# Fitting an antibody to an ACB domain

A phenylalanine sits between an arginine and a leucine in a loop of our target, an ACB domain-containing protein from Ecdysozoa. This loop and the nearby helices present a mixture of oily and charged side chains to the binder, an antibody Fv.

Target sequence: MGSAVEEAFEKSAADVRNLKSRPTDSELLEVYGLYKQATVGDNNEDAPRFLEFKAKSKWSAWKSYEGISKEEAMQKYTEKVQELVKKYGLT

Starting antibody: VH: EVQLVESGGGLVKPGGSLRLSCAASGFTFSKSDMHWVRQAPGKGLEWVSSISSDGGTIYYADSVKGRFTISRDNSGNSLFLQMNSLRVEDTAVYYCARSSEDEGSSRKYDWLNNWGQGTLVTVSS VL: QSVLTQTPSASGTPGQRVTISCSGSRSNIGFLDVYWFQQFPGAAPQLLIYRNSSRPSGVPARFSGSKSDTSASLAISGLRSEDEAHYYCAALDIIRKALVFGGGTKVTVL

Predicted structure:
Amino acid sequence: MGSAVEEAFEKSAADVRNLKSRPTDSELLEVYGLYKQATVGDNNEDAPRFLEFKAKSKWSAWKSYEGISKEEAMQKYTEKVQELVKKYGLT
Amino acid sequence: EVQLVESGGGLVKPGGSLRLSCAASGFTFSKSDMHWVRQAPGKGLEWVSSISSDGGTIYYADSVKGRFTISRDNSGNSLFLQMNSLRVEDTAVYYCARSSEDEGSSRKYDWLNNWGQGTLVTVSS
Amino acid sequence: QSVLTQTPSASGTPGQRVTISCSGSRSNIGFLDVYWFQQFPGAAPQLLIYRNSSRPSGVPARFSGSKSDTSASLAISGLRSEDEAHYYCAALDIIRKALVFGGGTKVTVL
Repeated sequence: MGSAVEEAFEKSAADVRNLKSRPTDSELLEVYGLYKQATVGDNNEDAPRFLEFKAKSKWSAWKSYEGISKEEAMQKYTEKVQELVKKYGLT
Repeated sequence: EVQLVESGGGLVKPGGSLRLSCAASGFTFSKSDMHWVRQAPGKGLEWVSSISSDGGTIYYADSVKGRFTISRDNSGNSLFLQMNSLRVEDTAVYYCARSSEDEGSSRKYDWLNNWGQGTLVTVSS
Repeated sequence: QSVLTQTPSASGTPGQRVTISCSGSRSNIGFLDVYWFQQFPGAAPQLLIYRNSSRPSGVPARFSGSKSDTSASLAISGLRSEDEAHYYCAALDIIRKALVFGGGTKVTVL
């Protein structure tokens, strides 16, 4: 087990799967982008084609956090999931 | 030389139908995503529909869903727009446009880089 | 209402710099690239700027684009009478699953 930041991040990743209601698409994309930045780092994948909106939205959400350290991304992810838990509740 | 030539516009009454065509030349049509964009007289640009190069992915603006059908014939280098249940607010010049020029290093580009001159559709009683 | 908000008009005298703004949201300009189109009266639009700041071959260097956060800007330096046209910003919108345009800016050369 890693640092306190890593432990909070892992707890948040579990919590987001147990929300009572499905967040909006925008909220889910933000969470996805932060998760990828936290676990992989900067997005170095080629952009999806113009009309592949689902793939492009995921790719772009991740790319929007380029330059943020993995640790900072973990902190932002945890903060965002805590907001979603307040908003939607946990099962 | 890239050319896009729209045809099939005209005057039609509300509730009527028209079929627009766009003849393409000067590029590999089957490798380009294609679009319809319209402009009402004196107004701005409004996206209508897009179709992927292989025809497998299609999107419509909410204002035309269920009434318009985009299609393409890659062997005939042609793009189509079937417009049904036409309304007065569909009155516009309809442009055919191309994106995703996939030649050499250009596959990273996904913008509307070539436009036709448009065909006028007037919906009026 | 257009999804992207542009100022409706801008003007300048020959040689001046004119700037056109385009305001969007995270789902379009925030995540994705901005494109600019020039349209002369009675003509089809033409691509002017792609990927925020790049010029297609044949577009003069006096046209420049930039983007910050959810807003974009087109600048015309050294304004000429032939620049009198309508200018549209555009982007993909990943939530609406659509191409979205600004309402257009009419540039007048005084």

Every structure and outcome here comes from computer prediction, not measurement. Antibody residues are marked heavy or light and numbered sequentially along each chain. Each design is built on the parent, the best design so far.

## Light Tyr92, Asn93 and Leu95

What happens with tyrosine in place of light Leu92, asparagine in place of light Asp93 and leucine in place of light Ile95? Predicted binding is reduced. In the parent, light Leu92 nestles against target Phe50, Phe53 and Lys56, while the other two make little contact. Tyrosine may be too bulky there, but this design yields no reliable structure to check.

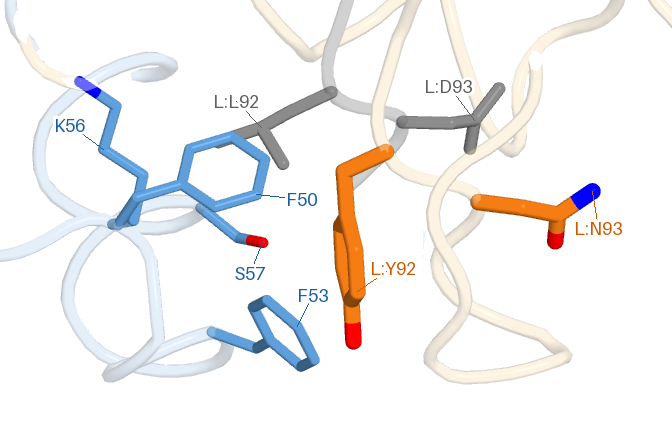
Light Tyr92 and Asn93 near target Phe50, Phe53, Lys56 and Ser57, with old side chains gray, new ones orange and target residues blue. Dashes in these pictures mark polar contacts in a single prediction; only those that persist from model to model count as bonds in the text.

## Heavy Glu57 and Asn59, light Asn99

How about glutamate in place of heavy Thr57, with asparagine in place of both heavy Tyr59 and light Leu99? The design underperforms in silico and cannot be placed with confidence. Heavy Tyr59 normally covers target Leu51 and Phe53, and light Leu99 meets target Phe50. Polar replacements probably suit this oily patch poorly.

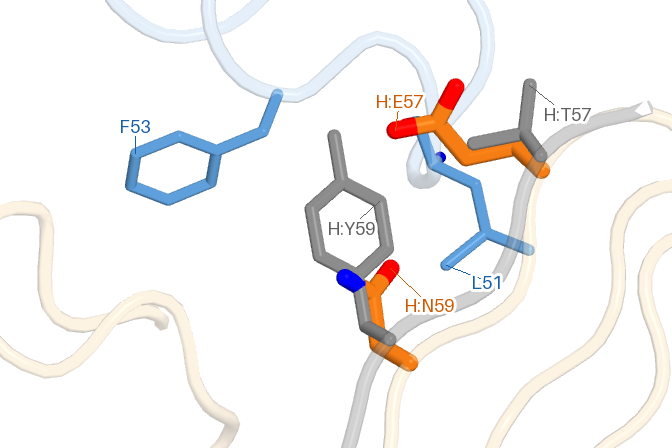
Heavy Asn59 and Glu57 beside target Leu51 and Phe53.

## Heavy Gly52, Arg59 and Thr99

What comes of glycine in place of heavy Ser52, arginine in place of heavy Tyr59 and threonine in place of heavy Ser99? Predicted binding is essentially unchanged, so the parent stays. Arginine still lies against target Phe53 and trades packing on target Leu51 for a hydrogen bond to its backbone, perhaps an even exchange. The other two positions remain marginal.

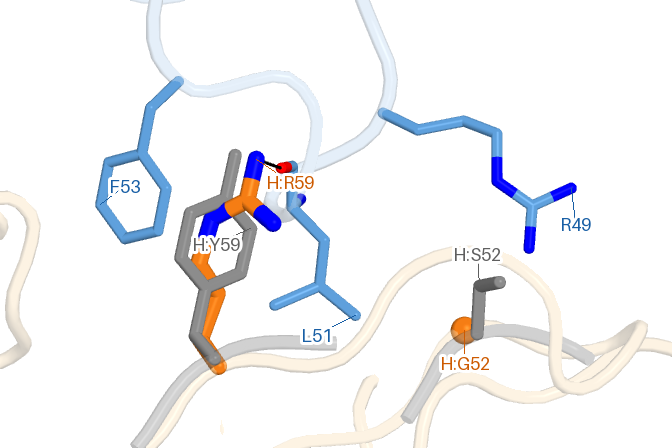
Heavy Arg59 and Gly52 with target Arg49, Leu51 and Phe53.

## Heavy Arg50 and Asp53, light Leu31

What about arginine in place of heavy Ser50, aspartate in place of heavy Ser53 and leucine in place of light Phe31? Computed binding goes down sharply, leaving no dependable pose. The parent's small heavy Ser50 sits against target Leu51, where arginine may not fit. Losing the light Phe31 ring from target Ala61 could also matter.

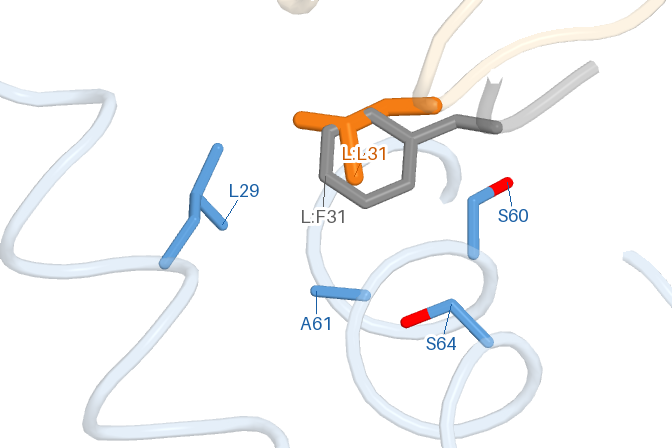
Light Leu31 near target Leu29, Ser60, Ala61 and Ser64.

## Heavy Trp110, light Ile99

What follows from tryptophan in place of heavy Asp110 and isoleucine in place of light Leu99? The design roughly ties the parent in silico and is set aside. Isoleucine preserves the hydrophobic contact with target Phe50. Tryptophan gives up a salt bridge to target Lys56 and finds no lasting partner, suggesting that this bridge is dispensable.

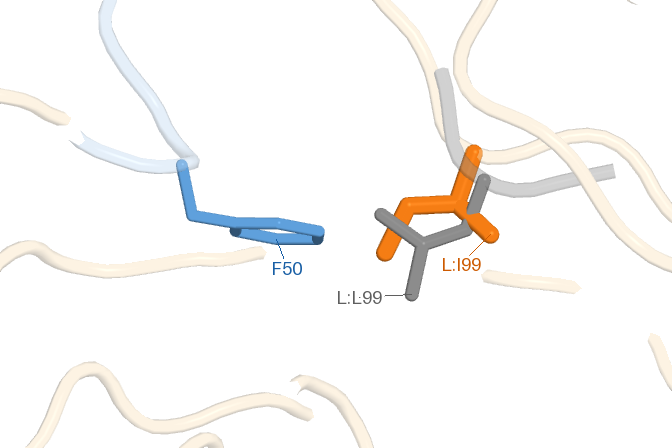
Light Ile99 beside target Phe50.

## Heavy Asp53, Tyr100 and Glu110

How does the antibody fare with aspartate in place of heavy Ser53, tyrosine in place of heavy Ser100 and glutamate in place of heavy Asp110? Computed binding holds about level, and the parent remains. Heavy Asp53 gains a salt bridge to target Arg49 while heavy Glu110 loses the one to target Lys56, so the two may cancel. The tyrosine stays unengaged.

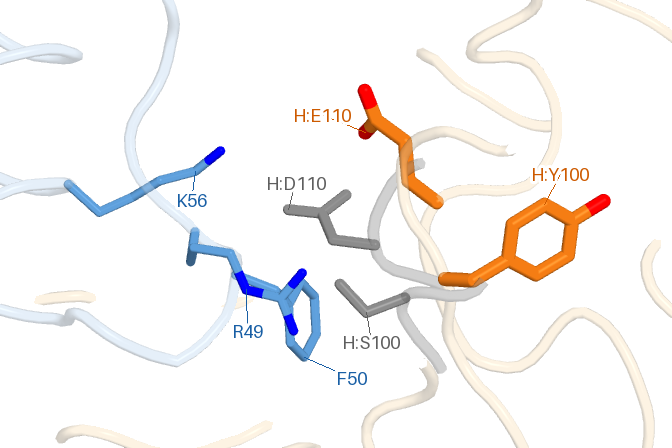
Heavy Glu110 and Tyr100 with target Arg49, Phe50 and Lys56.

## Heavy Lys59, light Tyr31 and Phe95

What happens with lysine in place of heavy Tyr59, tyrosine in place of light Phe31 and phenylalanine in place of light Ile95? Predicted binding hardly moves, and nothing carries forward. Light Tyr31 keeps target Ala61, reaches Leu29 and hydrogen-bonds to the backbone of target Ser26 and Glu30. Heavy positions 59 and 33 both lose their packing on target Leu51, possibly offsetting those gains.

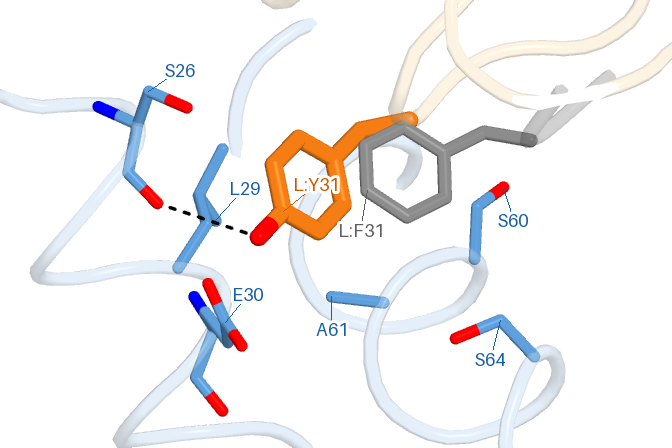
Light Tyr31 among target Ser26, Leu29, Glu30 and Ala61.

## Heavy Pro101 and Glu111, light Phe32

What about proline in place of heavy Glu101, glutamate in place of heavy Trp111 and phenylalanine in place of light Leu32? This design is expected to be a much stronger binder and becomes the parent.

Where light Leu32 meets only target Lys56, the broad phenylalanine ring spreads across target Phe53, Lys56, Ser57 and Ser60. Heavy Trp111 has no stable contact, but glutamate lies against target Phe50 and hydrogen-bonds to its backbone, a natural job for a carboxylate. Light Tyr35 also takes over from light Leu99 against that residue. The proline stays off the target, though it could stiffen its loop. All three arrive together, so none earns sole credit.

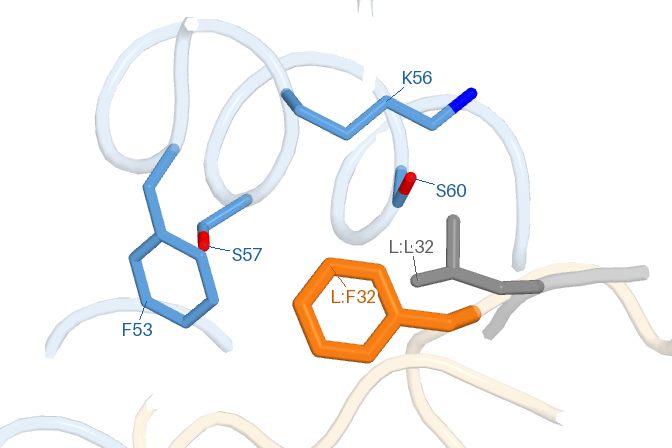
Light Phe32 with target Phe53, Lys56, Ser57 and Ser60.

## Heavy Trp33 and Met111

What comes of tryptophan in place of heavy Asp33 and methionine in place of heavy Glu111? The pair is predicted to impair binding severely, and no trustworthy pose emerges. It removes the carboxylates that hold target Arg49 and the Phe50 backbone, polar contacts that hydrophobic side chains are unlikely to replace.

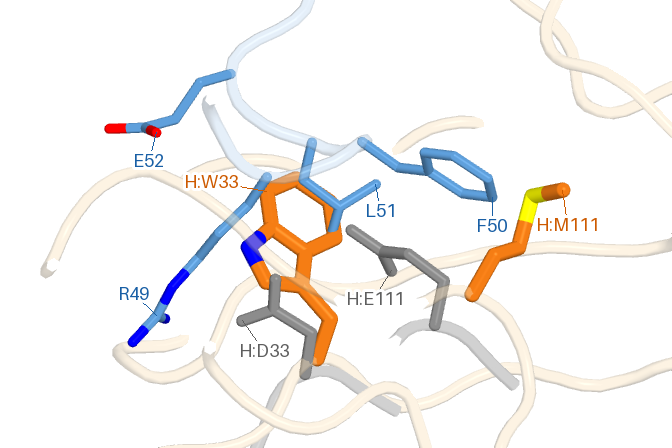
Heavy Trp33 and Met111, laid onto the parent's pose, near target Arg49, Phe50, Leu51 and Glu52.

## Heavy Gln109, light Pro93

How about glutamine in place of heavy Tyr109 and proline in place of light Asp93? Predicted binding is greatly reduced. The tyrosine rests against target Arg49, which glutamine only grazes. Light Asp93 makes little contact, but proline may distort its loop: neighboring light Ile94 lets go of target Phe53, and light Tyr35 loses target Phe50.

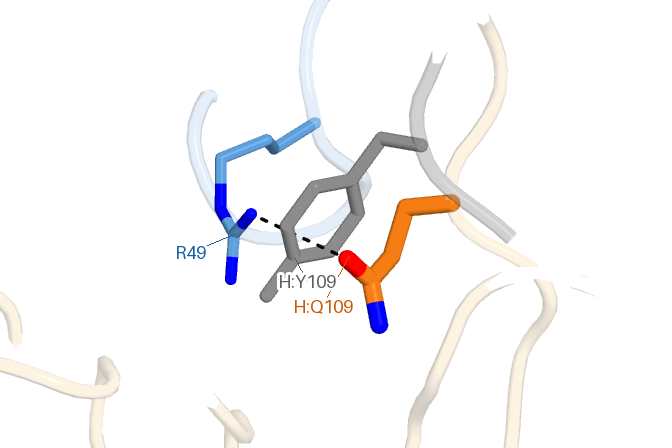
Heavy Gln109 beside target Arg49.

## Heavy Asn107, light Lys92

What follows from asparagine in place of heavy Arg107 and lysine in place of light Leu92? The design underperforms badly in silico, with its placement uncertain. It sacrifices a salt bridge to target Asp46 and puts a charge where leucine touches target Phe50. Burying that charge is plausibly costly.

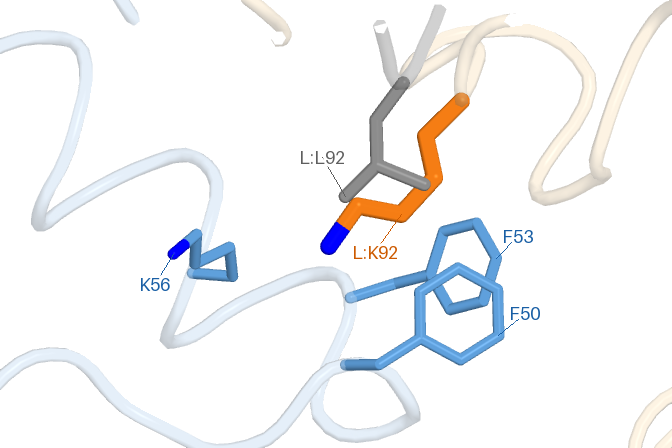
Light Lys92 near target Phe50, Phe53 and Lys56.

## Heavy Arg103, light Glu33

What happens with arginine in place of heavy Glu103 and glutamate in place of light Asp33? Computed binding goes up, making this the new parent. Aspartate only brushes target Lys56, whereas glutamate, one carbon longer, forms a salt bridge. The arginine has no settled contact here, although its reversed charge could contribute from a distance.

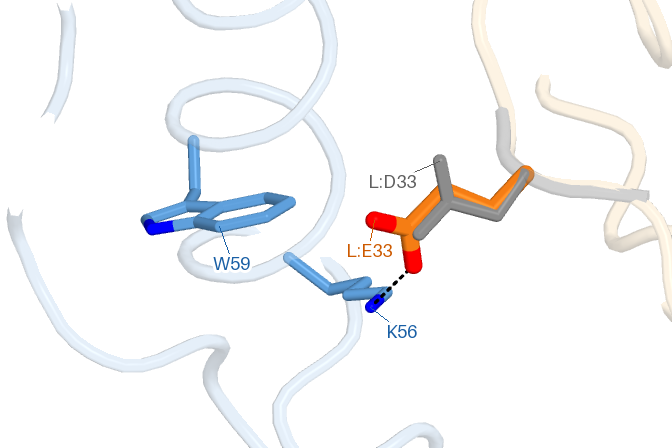
Light Glu33 with target Lys56 and Trp59.

## Heavy Leu111, light Asp31

What about leucine in place of heavy Glu111 and aspartate in place of light Phe31? A far weaker binder is expected, and its pose is unresolved. Leucine's side chain cannot hydrogen-bond to the target's Phe50 backbone. Aspartate is probably also a poor substitute for a ring resting on target Ser26, Leu29 and Ala61.

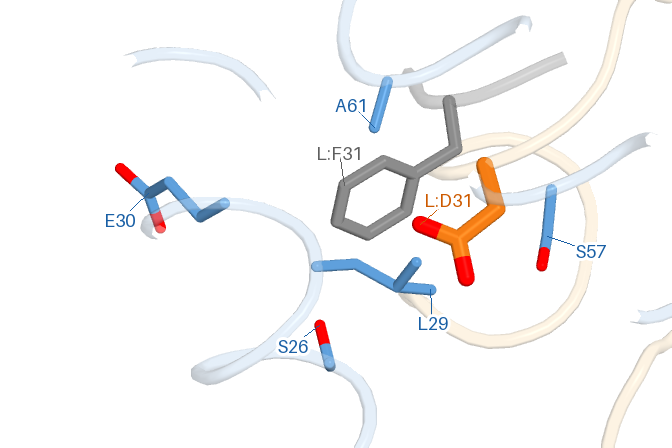
Light Asp31 near target Ser26, Leu29, Glu30, Ser57 and Ala61.

## Heavy Ile50, Tyr106 and His108

What comes of isoleucine in place of heavy Ser50, tyrosine in place of heavy Ser106 and histidine in place of heavy Lys108? Predicted binding is reduced. Isoleucine touches target Leu51 as serine does, tyrosine finds no partner, and histidine loses only a glancing contact with target Asp46. The contacts do not explain the decline.

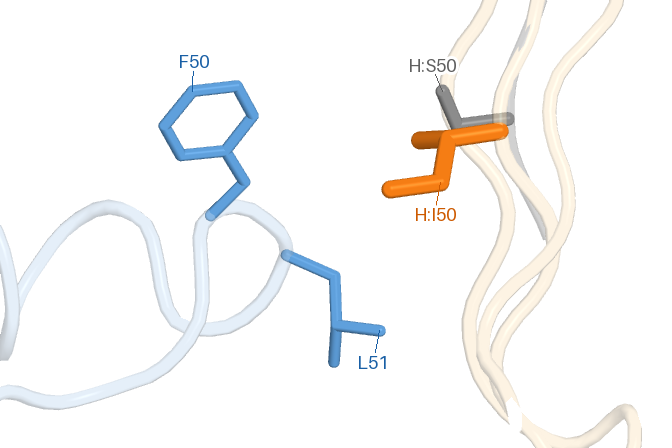
Heavy Ile50 beside target Phe50 and Leu51.

## Heavy Asp104 and His107, light Trp51

How about aspartate in place of heavy Gly104, histidine in place of heavy Arg107 and tryptophan in place of light Arg51? The design outperforms the parent in silico and replaces it. Light Arg51 scarcely reaches target Ala47, but tryptophan's large ring settles against both Ala47 and Trp59 of the target.

Heavy His107 now meets target Asp46. The inherited heavy Arg103 gains a salt bridge to that aspartate and a hydrogen bond to the target's Ala47 backbone. Heavy Asp104 makes no steady contact, so any contribution is presumably indirect.

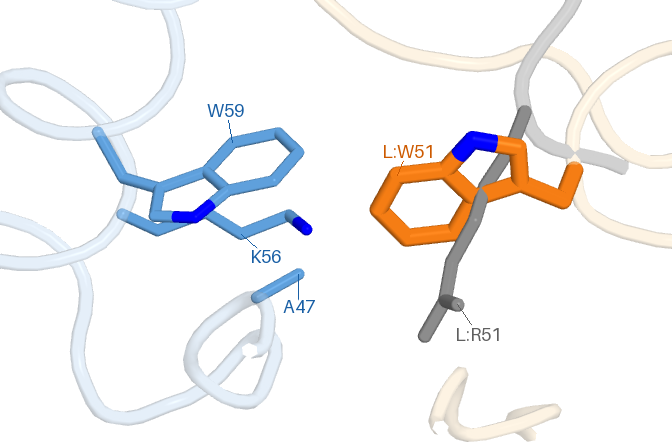
Light Trp51 with target Ala47, Lys56 and Trp59.

## Heavy Phe103, light Ile35 and Ile51

What happens with phenylalanine in place of heavy Arg103 and isoleucine in place of both light Tyr35 and light Trp51? Computed binding drops steeply. Phenylalanine loses arginine's bonds to target Asp46 and Ala47. The isoleucines still reach target Phe50 and Trp59, but light Ile51 misses target Ala47. A new salt bridge from heavy Lys108 to target Asp46 apparently cannot compensate.

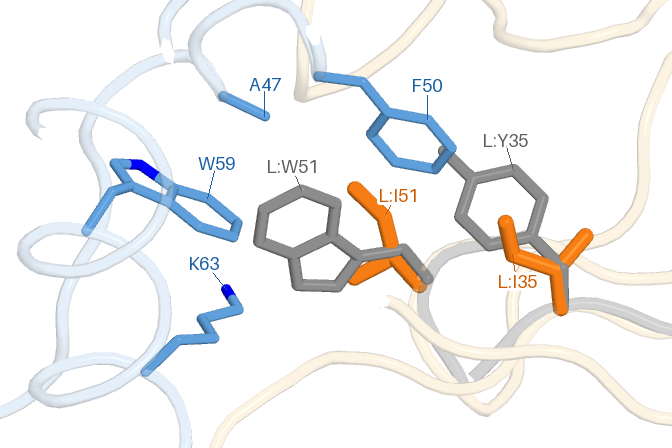
Light Ile51 and Ile35 near target Ala47, Phe50, Trp59 and Lys63, with the parent laid onto the new pose.

## Heavy Tyr33 and Asp111

What follows from tyrosine in place of heavy Asp33 and aspartate in place of heavy Glu111? These substitutions are predicted to impair binding greatly. Both still touch the target loop, but both salt bridges to target Arg49 disappear, as does the hydrogen bond to its Phe50 backbone. Tyrosine lacks the charge, and aspartate seems to lack the reach.

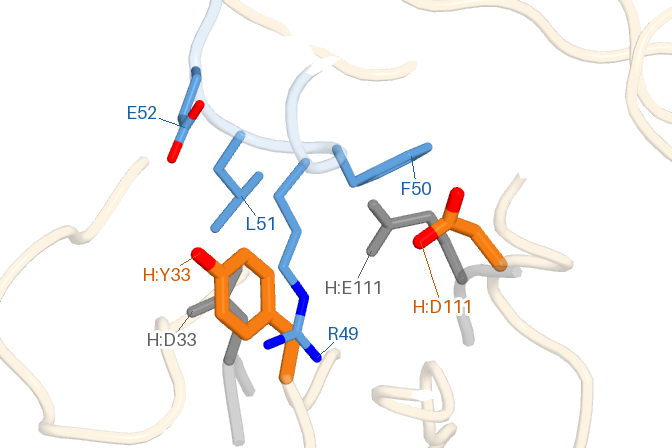
Heavy Tyr33 and Asp111 with target Arg49, Phe50, Leu51 and Glu52.

## The resulting antibody

The best design carries heavy Pro101, Arg103, Asp104, His107 and Glu111 with light Phe32, Glu33 and Trp51. It far outperforms the starting antibody in silico.

Final sequence: VH: EVQLVESGGGLVKPGGSLRLSCAASGFTFSKSDMHWVRQAPGKGLEWVSSISSDGGTIYYADSVKGRFTISRDNSGNSLFLQMNSLRVEDTAVYYCARSSPDRDSSHKYDELNNWGQGTLVTVSS VL: QSVLTQTPSASGTPGQRVTISCSGSRSNIGFFEVYWFQQFPGAAPQLLIYWNSSRPSGVPARFSGSKSDTSASLAISGLRSEDEAHYYCAALDIIRKALVFGGGTKVTVL

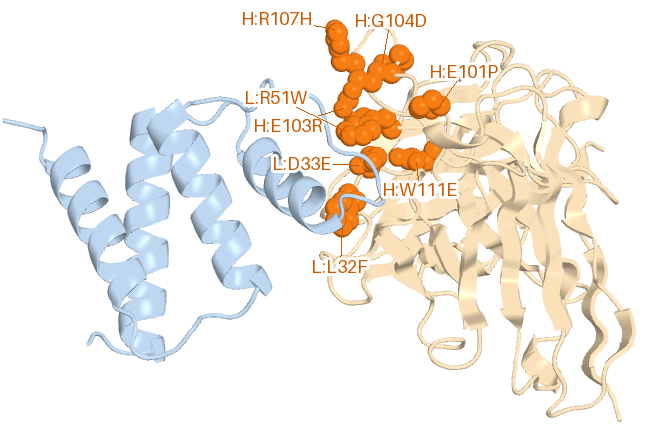
The final complex, with the target pale blue, the antibody pale orange and substituted side chains as orange spheres.

## What this target wants

The predictions favor complementary charges around a hydrophobic center. Target Arg49 takes heavy Asp33 and Glu111, with heavy Tyr109 alongside, and the glutamate also reaches the target's Phe50 backbone. Target Lys56 pairs with light Glu33, and target Asp46 with heavy Arg103.

For target Phe50, Leu51 and Phe53, the favored cover is largely nonpolar: light Leu92, Leu99 and Tyr35, plus heavy Tyr59, where long arginine or lysine side chains also appear tolerated. Aromatic rings at light positions 31, 32 and 51 suit the neighboring helical surface.

The predictions argue against removing the acids around target Arg49, shortening heavy Glu111, enlarging heavy Ser50 or putting polar side chains at light positions 92 and 99. Each of these lessons is an inference, since every design combines several substitutions.